The target was a bacterial PIN domain-containing protein, possibly a single domain of it: MSGRYLLDTNAIINLLKDENASFKFKDKKGVYFVSIITEMELLSFKDITKQDKIKIKKFLPKSCIININKAIKDKTIELRKKKSIKLPDAVICATAMVKNLTLVSDDERLSKIKGLNIVALSDFVD

The starting design was a minibinder of 66 residues: MKKKLTKKGKEVRKEFDKIYDKLKKKYGKDGVTIYDLQKSHDKYVDEVDDDEAMDILEEVAENFFN

Modelled complex:
């Protein structure tokens, strides 16, 4: 079974900083996704250029974007009731948990969430 | 591995076979990743629901990289 990964917003930002795309995904069989929240955050960045938008959209095709359905919404609410976690992070964590994805994130606060499979970005790319 | 795909989903799944063959011939088997396939065929997500779109990608990954 190939790995199934969800990249958080900061992971995507760090990958996009590599202008030469020199990074290589360690799991070549991995299927890669992001939350719709990550797309919203990236495309709503103040002073974003037209070239930045093109780069983001090319890096994040529609096929890798996961919308917020009822199950993800309910899980997000549950996480927010039990943890002091900001809404975007709660959506991302809920998405990973509901869709059974491994979250790629360097946020140490998220690593403590029970039931969340998480790896650091350095463990995801070469 | 088999998933229950809709008729449209099965059509989309077969489109990935053509894309994979093209990329494999161009870059070699070891030069193609599932991400290359995700990027090459993007508009199918308008033809199937989100869960089926994910199932298709998982089947593609399993079929071509195992």
């Amino acid at each position: 079974m190939s790995g199934r990964y969800l990249l958080d917003t900061n992971a995507i930002i760090n990958l996009l900083k590599d202008e030469n795309a020199s990074f290589k995904f360690k799991d070549k069989k991995g299927v890669y996704f992001v939350s719709i929240i990550t797309e919203m955050e990236l495309l709503s960045f103040k002073d974003i250029t037209k070239q930045d938008k093109i780069k983001i959209k090319k890096f994040l095709p529609k096929s890798c974007i996961i919308n917020i359905n009822k199950a993800i919404k309910d899980k997000t609410i549950e996480l927010r009731k039990k943890k002091s976690i900001k809404l975007p992070d709660a959506v991302i964590c809920a998405t990973a948990m509901v869709k059974n994805l491994t979250l790629v994130s360097d946020d140490e606060r998220l690593s403590k969430i029970k039931g969340l499979n998480i790896v650091a970005l350095s463990d995801f790319v070469d | 591995m088999k998933k229950k795909l809709t008729k449209k989903g099965k059509e989309v799944r077969k489109e990935f076979d053509k894309i994979y063959d093209k990329l494999k011939k161009k870059y070699g088997k070891d030069g193609v990743t599932i991400y290359d396939l995700q990027k090459s065929h993007d508009k199918y997500v308008d033809e199937v629901d989100d869960d089926e779109a994910m199932d298709i990608l998982e089947e593609v990954a399993e079929n071509f990289f195992n």

The site on the target combined strand residues Arg4, Val31, Tyr32 and Phe33 with a loop bearing Lys28 and Lys29 and a stretch of helix and loop from Lys58 to Asn67. With Lys99 and Leu101, these presented a mixture of nonpolar surface, positive charge and backbone groups. All structures and binding effects described here were predicted by computation, and none was measured in an experiment.

## Variant 1: position 53

The first substitution changed alanine 53 to lysine in the binder's third helix. The starting design could not be placed reliably on the target, so Ala53 had no assignable partners. The change was predicted to be helpful, and the variant became the running best.

Lys53 hydrogen-bonded to the backbone of target Lys62 and Ile65 and lay against Ser63. Lysine can reach backbone carbonyls with a donor group that alanine lacks, which probably helped to settle the binder in one position.

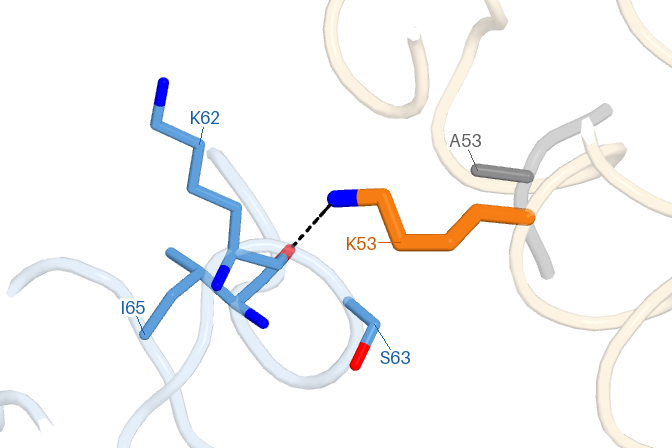
Alanine 53 to lysine, with the old side chain in gray, the new one in orange and target Lys62, Ser63 and Ile65 in blue. These views use one predicted model apiece and draw its polar contacts as dashes; the text follows the consensus of the predictions, so the two can differ.

## Variant 2: positions 34 and 54

Isoleucine 34 to valine, in the second helix, was paired with methionine 54 to isoleucine, in the third. Ile34 had touched target Val31, while Met54 had rested on target Phe33, Ile66, Lys99 and Leu101. The modelled interaction got stronger, and both substitutions were carried forward.

Val34 lay along target Lys29, Gly30 and Val31, its backbone hydrogen-bonded to that of Lys28. Ile54 occupied much the same patch as methionine, adding Arg4 and losing Leu101. Binder Thr33 and Tyr35 also gained contacts. A closer approach to the loop or a more rigid nonpolar side chain at 54 could have accounted for the gain.

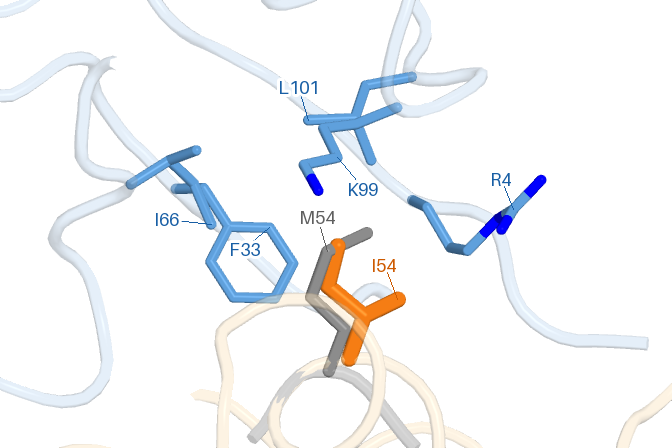
Methionine 54 to isoleucine among target Arg4, Phe33, Ile66, Lys99 and Leu101.

## Variant 3: positions 42 and 57

This variant changed aspartate 42 to asparagine and leucine 57 to alanine. Asp42, in the second helix, had touched target Lys62 and Ser63 and bonded to the Lys62 backbone; Leu57, in the third, had covered target Val31 and Phe33. The pair was predicted to be harmful and was dropped.

Asn42 kept the backbone bond but shifted from Ser63 to Pro61, and Ala57 reached only Val31. Binder Val34 and Tyr35 lost hydrogen bonds as well. Reduced nonpolar cover and altered polar contacts were both plausible causes.

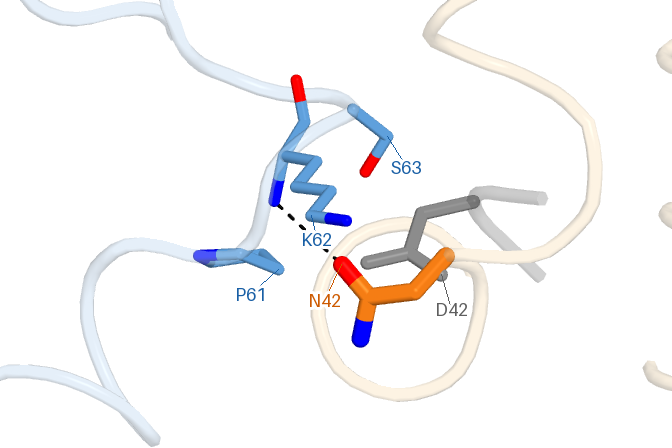
Aspartate 42 to asparagine beside target Pro61, Lys62 and Ser63.

## Variant 4: position 41

Changing histidine 41 to methionine replaced a second-helix residue that had only grazed target Ser63. The modelled interaction got much stronger, giving a new running best.

Met41 settled against Ser63, and the pose adjusted. Binder Asp42 gained a hydrogen bond to Ser63, while binder Tyr35 met target Pro61 and bonded to the Lys58 backbone. Contacts with target Lys28 and Phe25 were lost. The flexible methionine may have fitted where the histidine ring could not, seating its neighbours better.

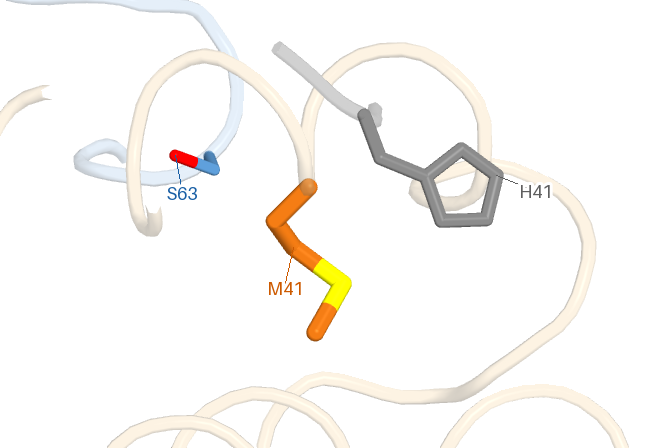
Histidine 41 to methionine at target Ser63, with the old binder laid onto the new pose.

## Variant 5: positions 42 and 58

Aspartate 42 to tyrosine came with glutamate 58 to tyrosine. Asp42 had lain against target Pro61 and Lys62, bonding to Ser63 and the adjoining backbone, and third-helix Glu58 had formed a salt bridge with target Arg4. Predicted to be very harmful, the combination was not kept.

Tyr42 found no lasting partner, and Tyr58 touched target Ser2 and Arg4 without pairing charges. A new salt bridge from binder Asp46 to target Lys62 evidently did not compensate. The loss of either carboxylate could have been costly on this basic surface.

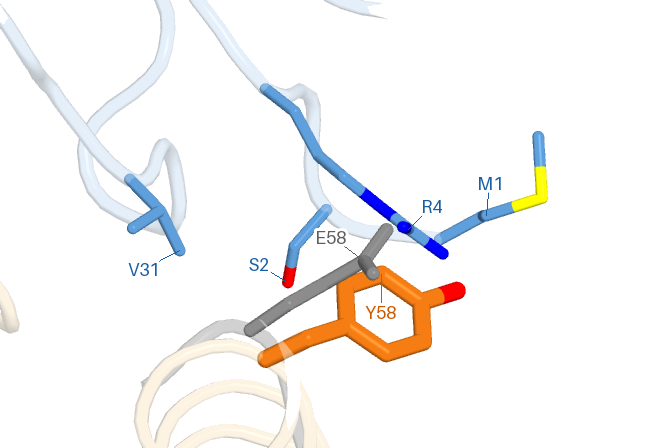
Glutamate 58 to tyrosine near target Met1, Ser2, Arg4 and Val31.

## Variant 6: positions 42 and 66

The next substitutions were aspartate 42 to isoleucine and asparagine 66 to glutamine. Asp42 had bonded to target Lys62 and Ser63, whereas Asn66, at the binder's terminus, had merely brushed target Lys29. The modelled interaction got much weaker, and the running best stood.

Ile42 made no persistent contact, binder Tyr35 lost its hold on target Lys58 and Pro61, and Gln66 stayed peripheral. Position 42 was the likelier cause, since an isoleucine side chain cannot form hydrogen bonds, although it was not tested alone.

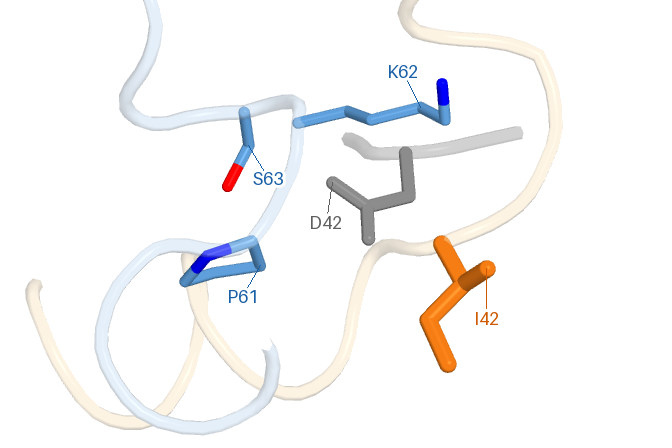
Aspartate 42 to isoleucine beside target Pro61, Lys62 and Ser63.

## Variant 7: positions 42 and 55

Two side chains were lengthened, aspartate 42 to glutamine and aspartate 55 to glutamate. The former had engaged target Pro61 through Ser63; the latter, in the third helix, had formed a salt bridge with target Arg4. Together the changes were predicted to be harmful, and neither was retained.

Gln42 still reached Pro61 and the Lys62 backbone but no longer bonded to Ser63. Glu55 kept its charge yet scarcely met Arg4. At either position, the extra length may have misplaced the polar group.

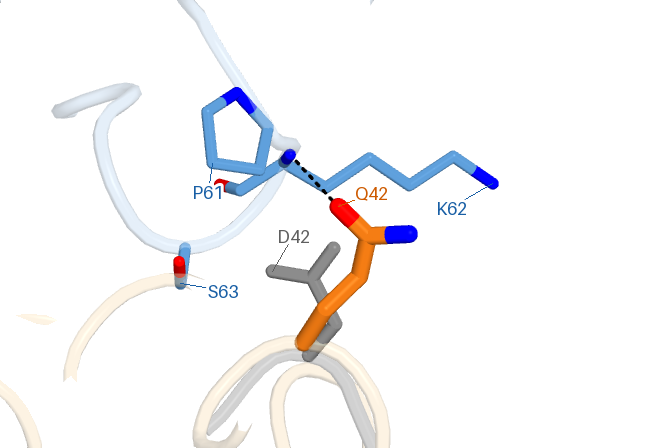
Aspartate 42 to glutamine with target Pro61, Lys62 and Ser63.

## Variant 8: position 66

Asparagine 66 to serine shortened the terminal residue, which had lightly touched target Lys29. The substitution was predicted to be harmless but offered no gain, so the running best remained. Ser66 made the same glancing contact, suggesting that the position contributed little.

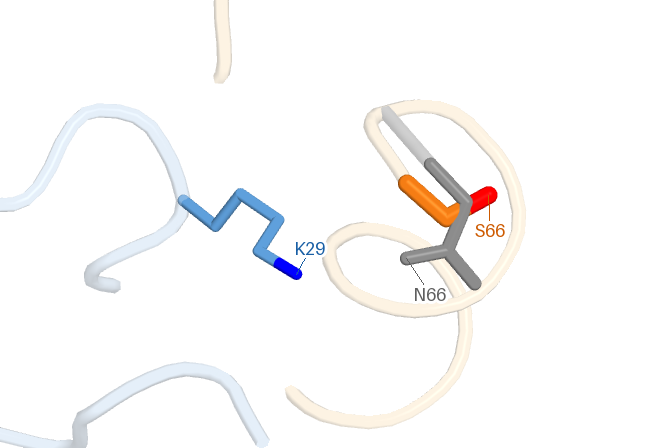
Asparagine 66 to serine near target Lys29.

## Variant 9: positions 45 and 65

Valine 45 to threonine, in the second helix, accompanied phenylalanine 65 to serine, in the third. Val45 had leaned on target Lys62 and Ser63, and Phe65 on target Lys29. A much weaker modelled interaction followed, and the variant was set aside.

Thr45 retained only Ser63, Ser65 hardly reached Lys29, and contacts shifted along the second helix. Both substitutions withdrew nonpolar surface from a target lysine, whose long hydrocarbon stem can support packing, so either might have been responsible.

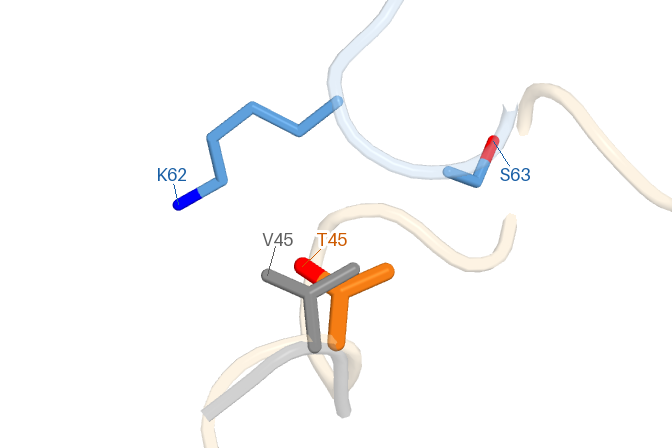
Valine 45 to threonine beside target Lys62 and Ser63.

## Variant 10: position 27

Tyrosine 27 to lysine altered a first-helix residue with no sustained contact with the target. The modelled interaction was essentially unchanged, and tyrosine stayed. Lys27 also lay outside the interface, which probably explained the tolerance.

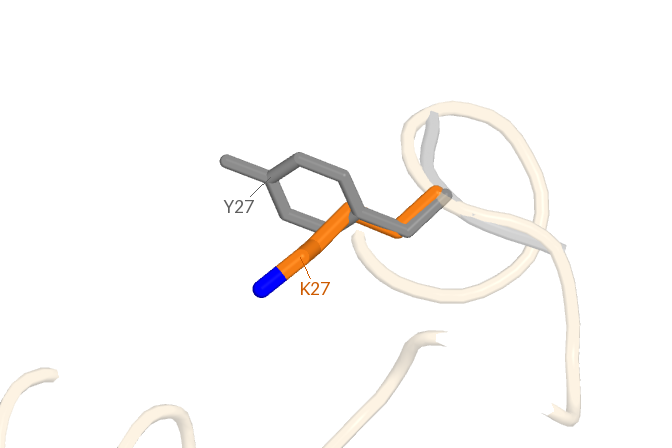
Tyrosine 27 to lysine, with no target residue close enough to be drawn.

## Variant 11: position 54

Isoleucine 54 to lysine changed the residue nestled among target Arg4, Phe33, Ile66, Lys99 and Leu101. This single substitution was predicted to be very harmful and was discarded.

The binder could no longer be placed with confidence, so no new contacts could be assigned. Presumably the patch resisted burial of a positive charge against nonpolar residues and beside two basic ones.

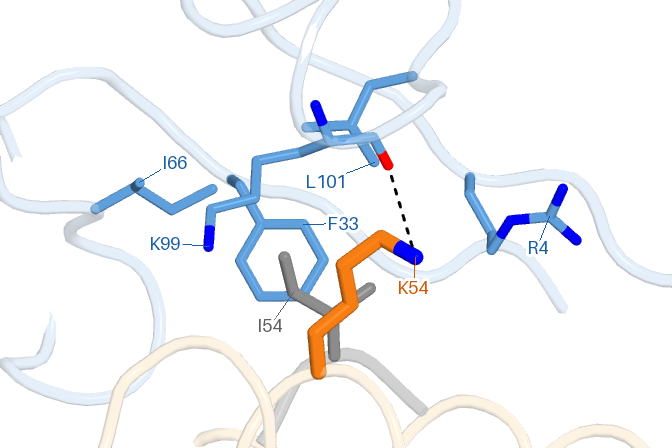
Isoleucine 54 to lysine among target Arg4, Phe33, Ile66, Lys99 and Leu101.

## Variant 12: positions 38 and 65

Glutamine 38 to asparagine was combined with phenylalanine 65 to tyrosine. Gln38, in the second helix, had touched target Val31 and Tyr32, bonding to the Tyr32 backbone and, through its own backbone, to Ser63. Phe65 had rested on target Lys29. The modelled interaction got far weaker, leaving the running best in place.

Asn38 preserved the hydrogen bonds but lost the packing. Tyr65 reached both Lys28 and Lys29, while Lys29 lost its contact with binder Val34 and its salt bridge with binder Glu62. Either poorer packing at 38 or disturbance around Lys29 could have explained the decline.

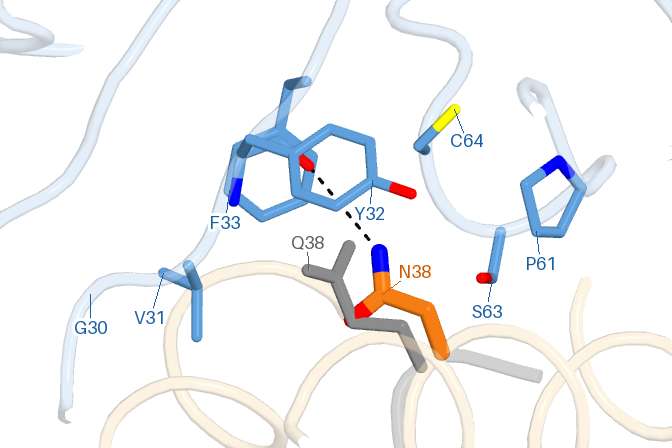
Glutamine 38 to asparagine near target Val31, Tyr32, Ser63 and Cys64.

## Variant 13: position 58

Glutamate 58 to phenylalanine replaced a residue that had lain against target Arg4 and paired with its charge. The substitution was predicted to be strongly harmful, and glutamate was retained.

Phe58 still touched Arg4, but the salt bridge was gone, and binder Ile54 slipped from target Leu101. Contact alone apparently could not replace charge pairing, consistent with the earlier variant carrying tyrosine here.

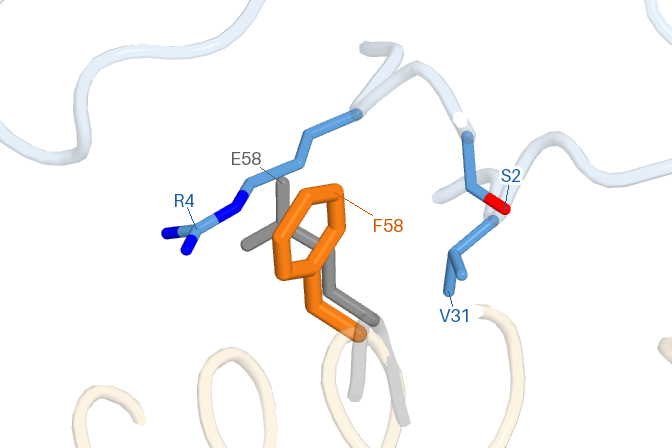
Glutamate 58 to phenylalanine near target Ser2, Arg4 and Val31.

## Variant 14: positions 38 and 66

Glutamine 38 to isoleucine was combined with asparagine 66 to serine. Gln38 had contacted target Val31, Tyr32 and Ser63, and Asn66 had skimmed target Lys29. The modelled interaction got stronger, and both substitutions entered the running best.

Ile38 gave up the hydrogen bond to Tyr32 but fitted against Tyr32, Ser63 and Cys64, keeping its backbone bond to Ser63. The backbones of binder Met41 and Asp42 now bonded to Ser63 too. Because Ser66 alone had been neutral, the gain probably came from Ile38, whose branched nonpolar side chain may have seated the helix more snugly.

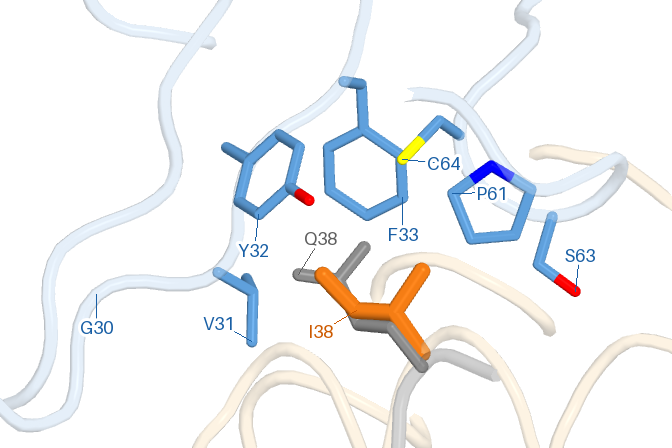
Glutamine 38 to isoleucine near target Val31, Tyr32, Ser63 and Cys64.

## Variant 15: position 66

Serine 66 to glutamine lengthened a residue in marginal contact with target Lys29. No appreciable change appeared in the modelled interaction, and serine stayed. Gln66 was just as loosely engaged, again implying a tolerant terminus.

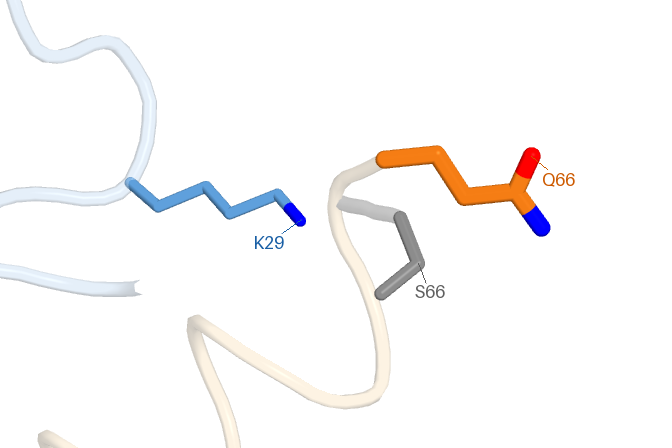
Serine 66 to glutamine near target Lys29.

## Variant 16: position 62

Glutamate 62 to lysine reversed a charge in the binder's third helix. Glu62 had formed a salt bridge with target Lys29 and a hydrogen bond to the target's Ser2 backbone. The reversal was predicted to be harmless, though it did not displace the running best.

The new lysine simply touched Ser2, and binder Leu57 lost contact with target Val31. The contacts did not explain why these losses cost so little.

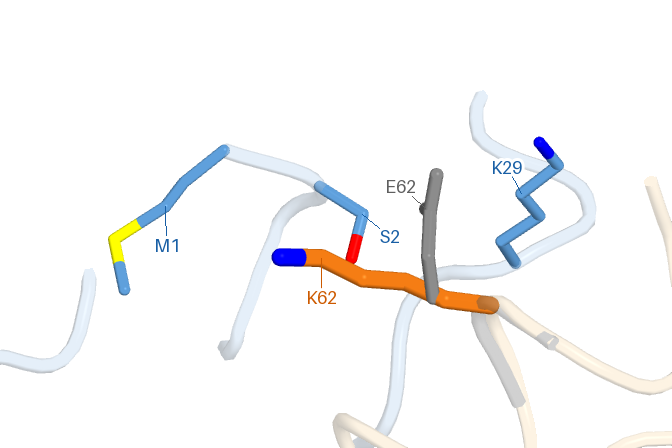
Glutamate 62 to lysine near target Met1, Ser2 and Lys29.

## The resulting design

The best design overall was variant 14: MKKKLTKKGKEVRKEFDKIYDKLKKKYGKDGVTVYDLIKSMDKYVDEVDDDEKIDILEEVAENFFS

It differed from the start by Val34, Ile38, Met41, Lys53, Ile54 and Ser66. Its modelled interaction was far stronger, and its interface was confidently predicted.

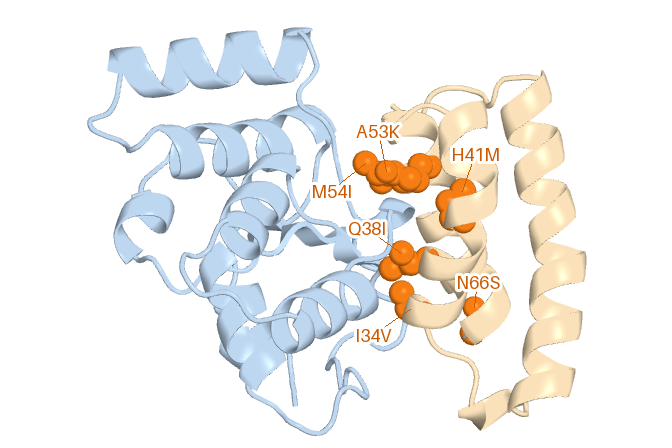
The whole final complex, with the target pale blue, the binder pale orange and side chains that differ from the start as orange spheres.

The predictions favored an interface carried by the binder's second and third helices. The second gathered around target Ser63, with branched nonpolar Ile38, flexible Met41 and short, hydrogen-bonding Asp42. The third supplied Lys53 as a donor to the target backbone, nonpolar Ile54 over target Phe33 and Ile66, and acidic Glu58 against target Arg4. Keeping Asp55 and nonpolar residues at 45, 57 and 65 was also favored, although, as with Asp42, the evidence came only from paired substitutions.

Binder positions 27, 62 and 66 tolerated the changes tried. The predictions weighed against lysine at 54 and an aromatic ring at 58 and, less certainly, against replacing Asp42 or shortening residue 38 to a polar side chain that no longer packed against the target.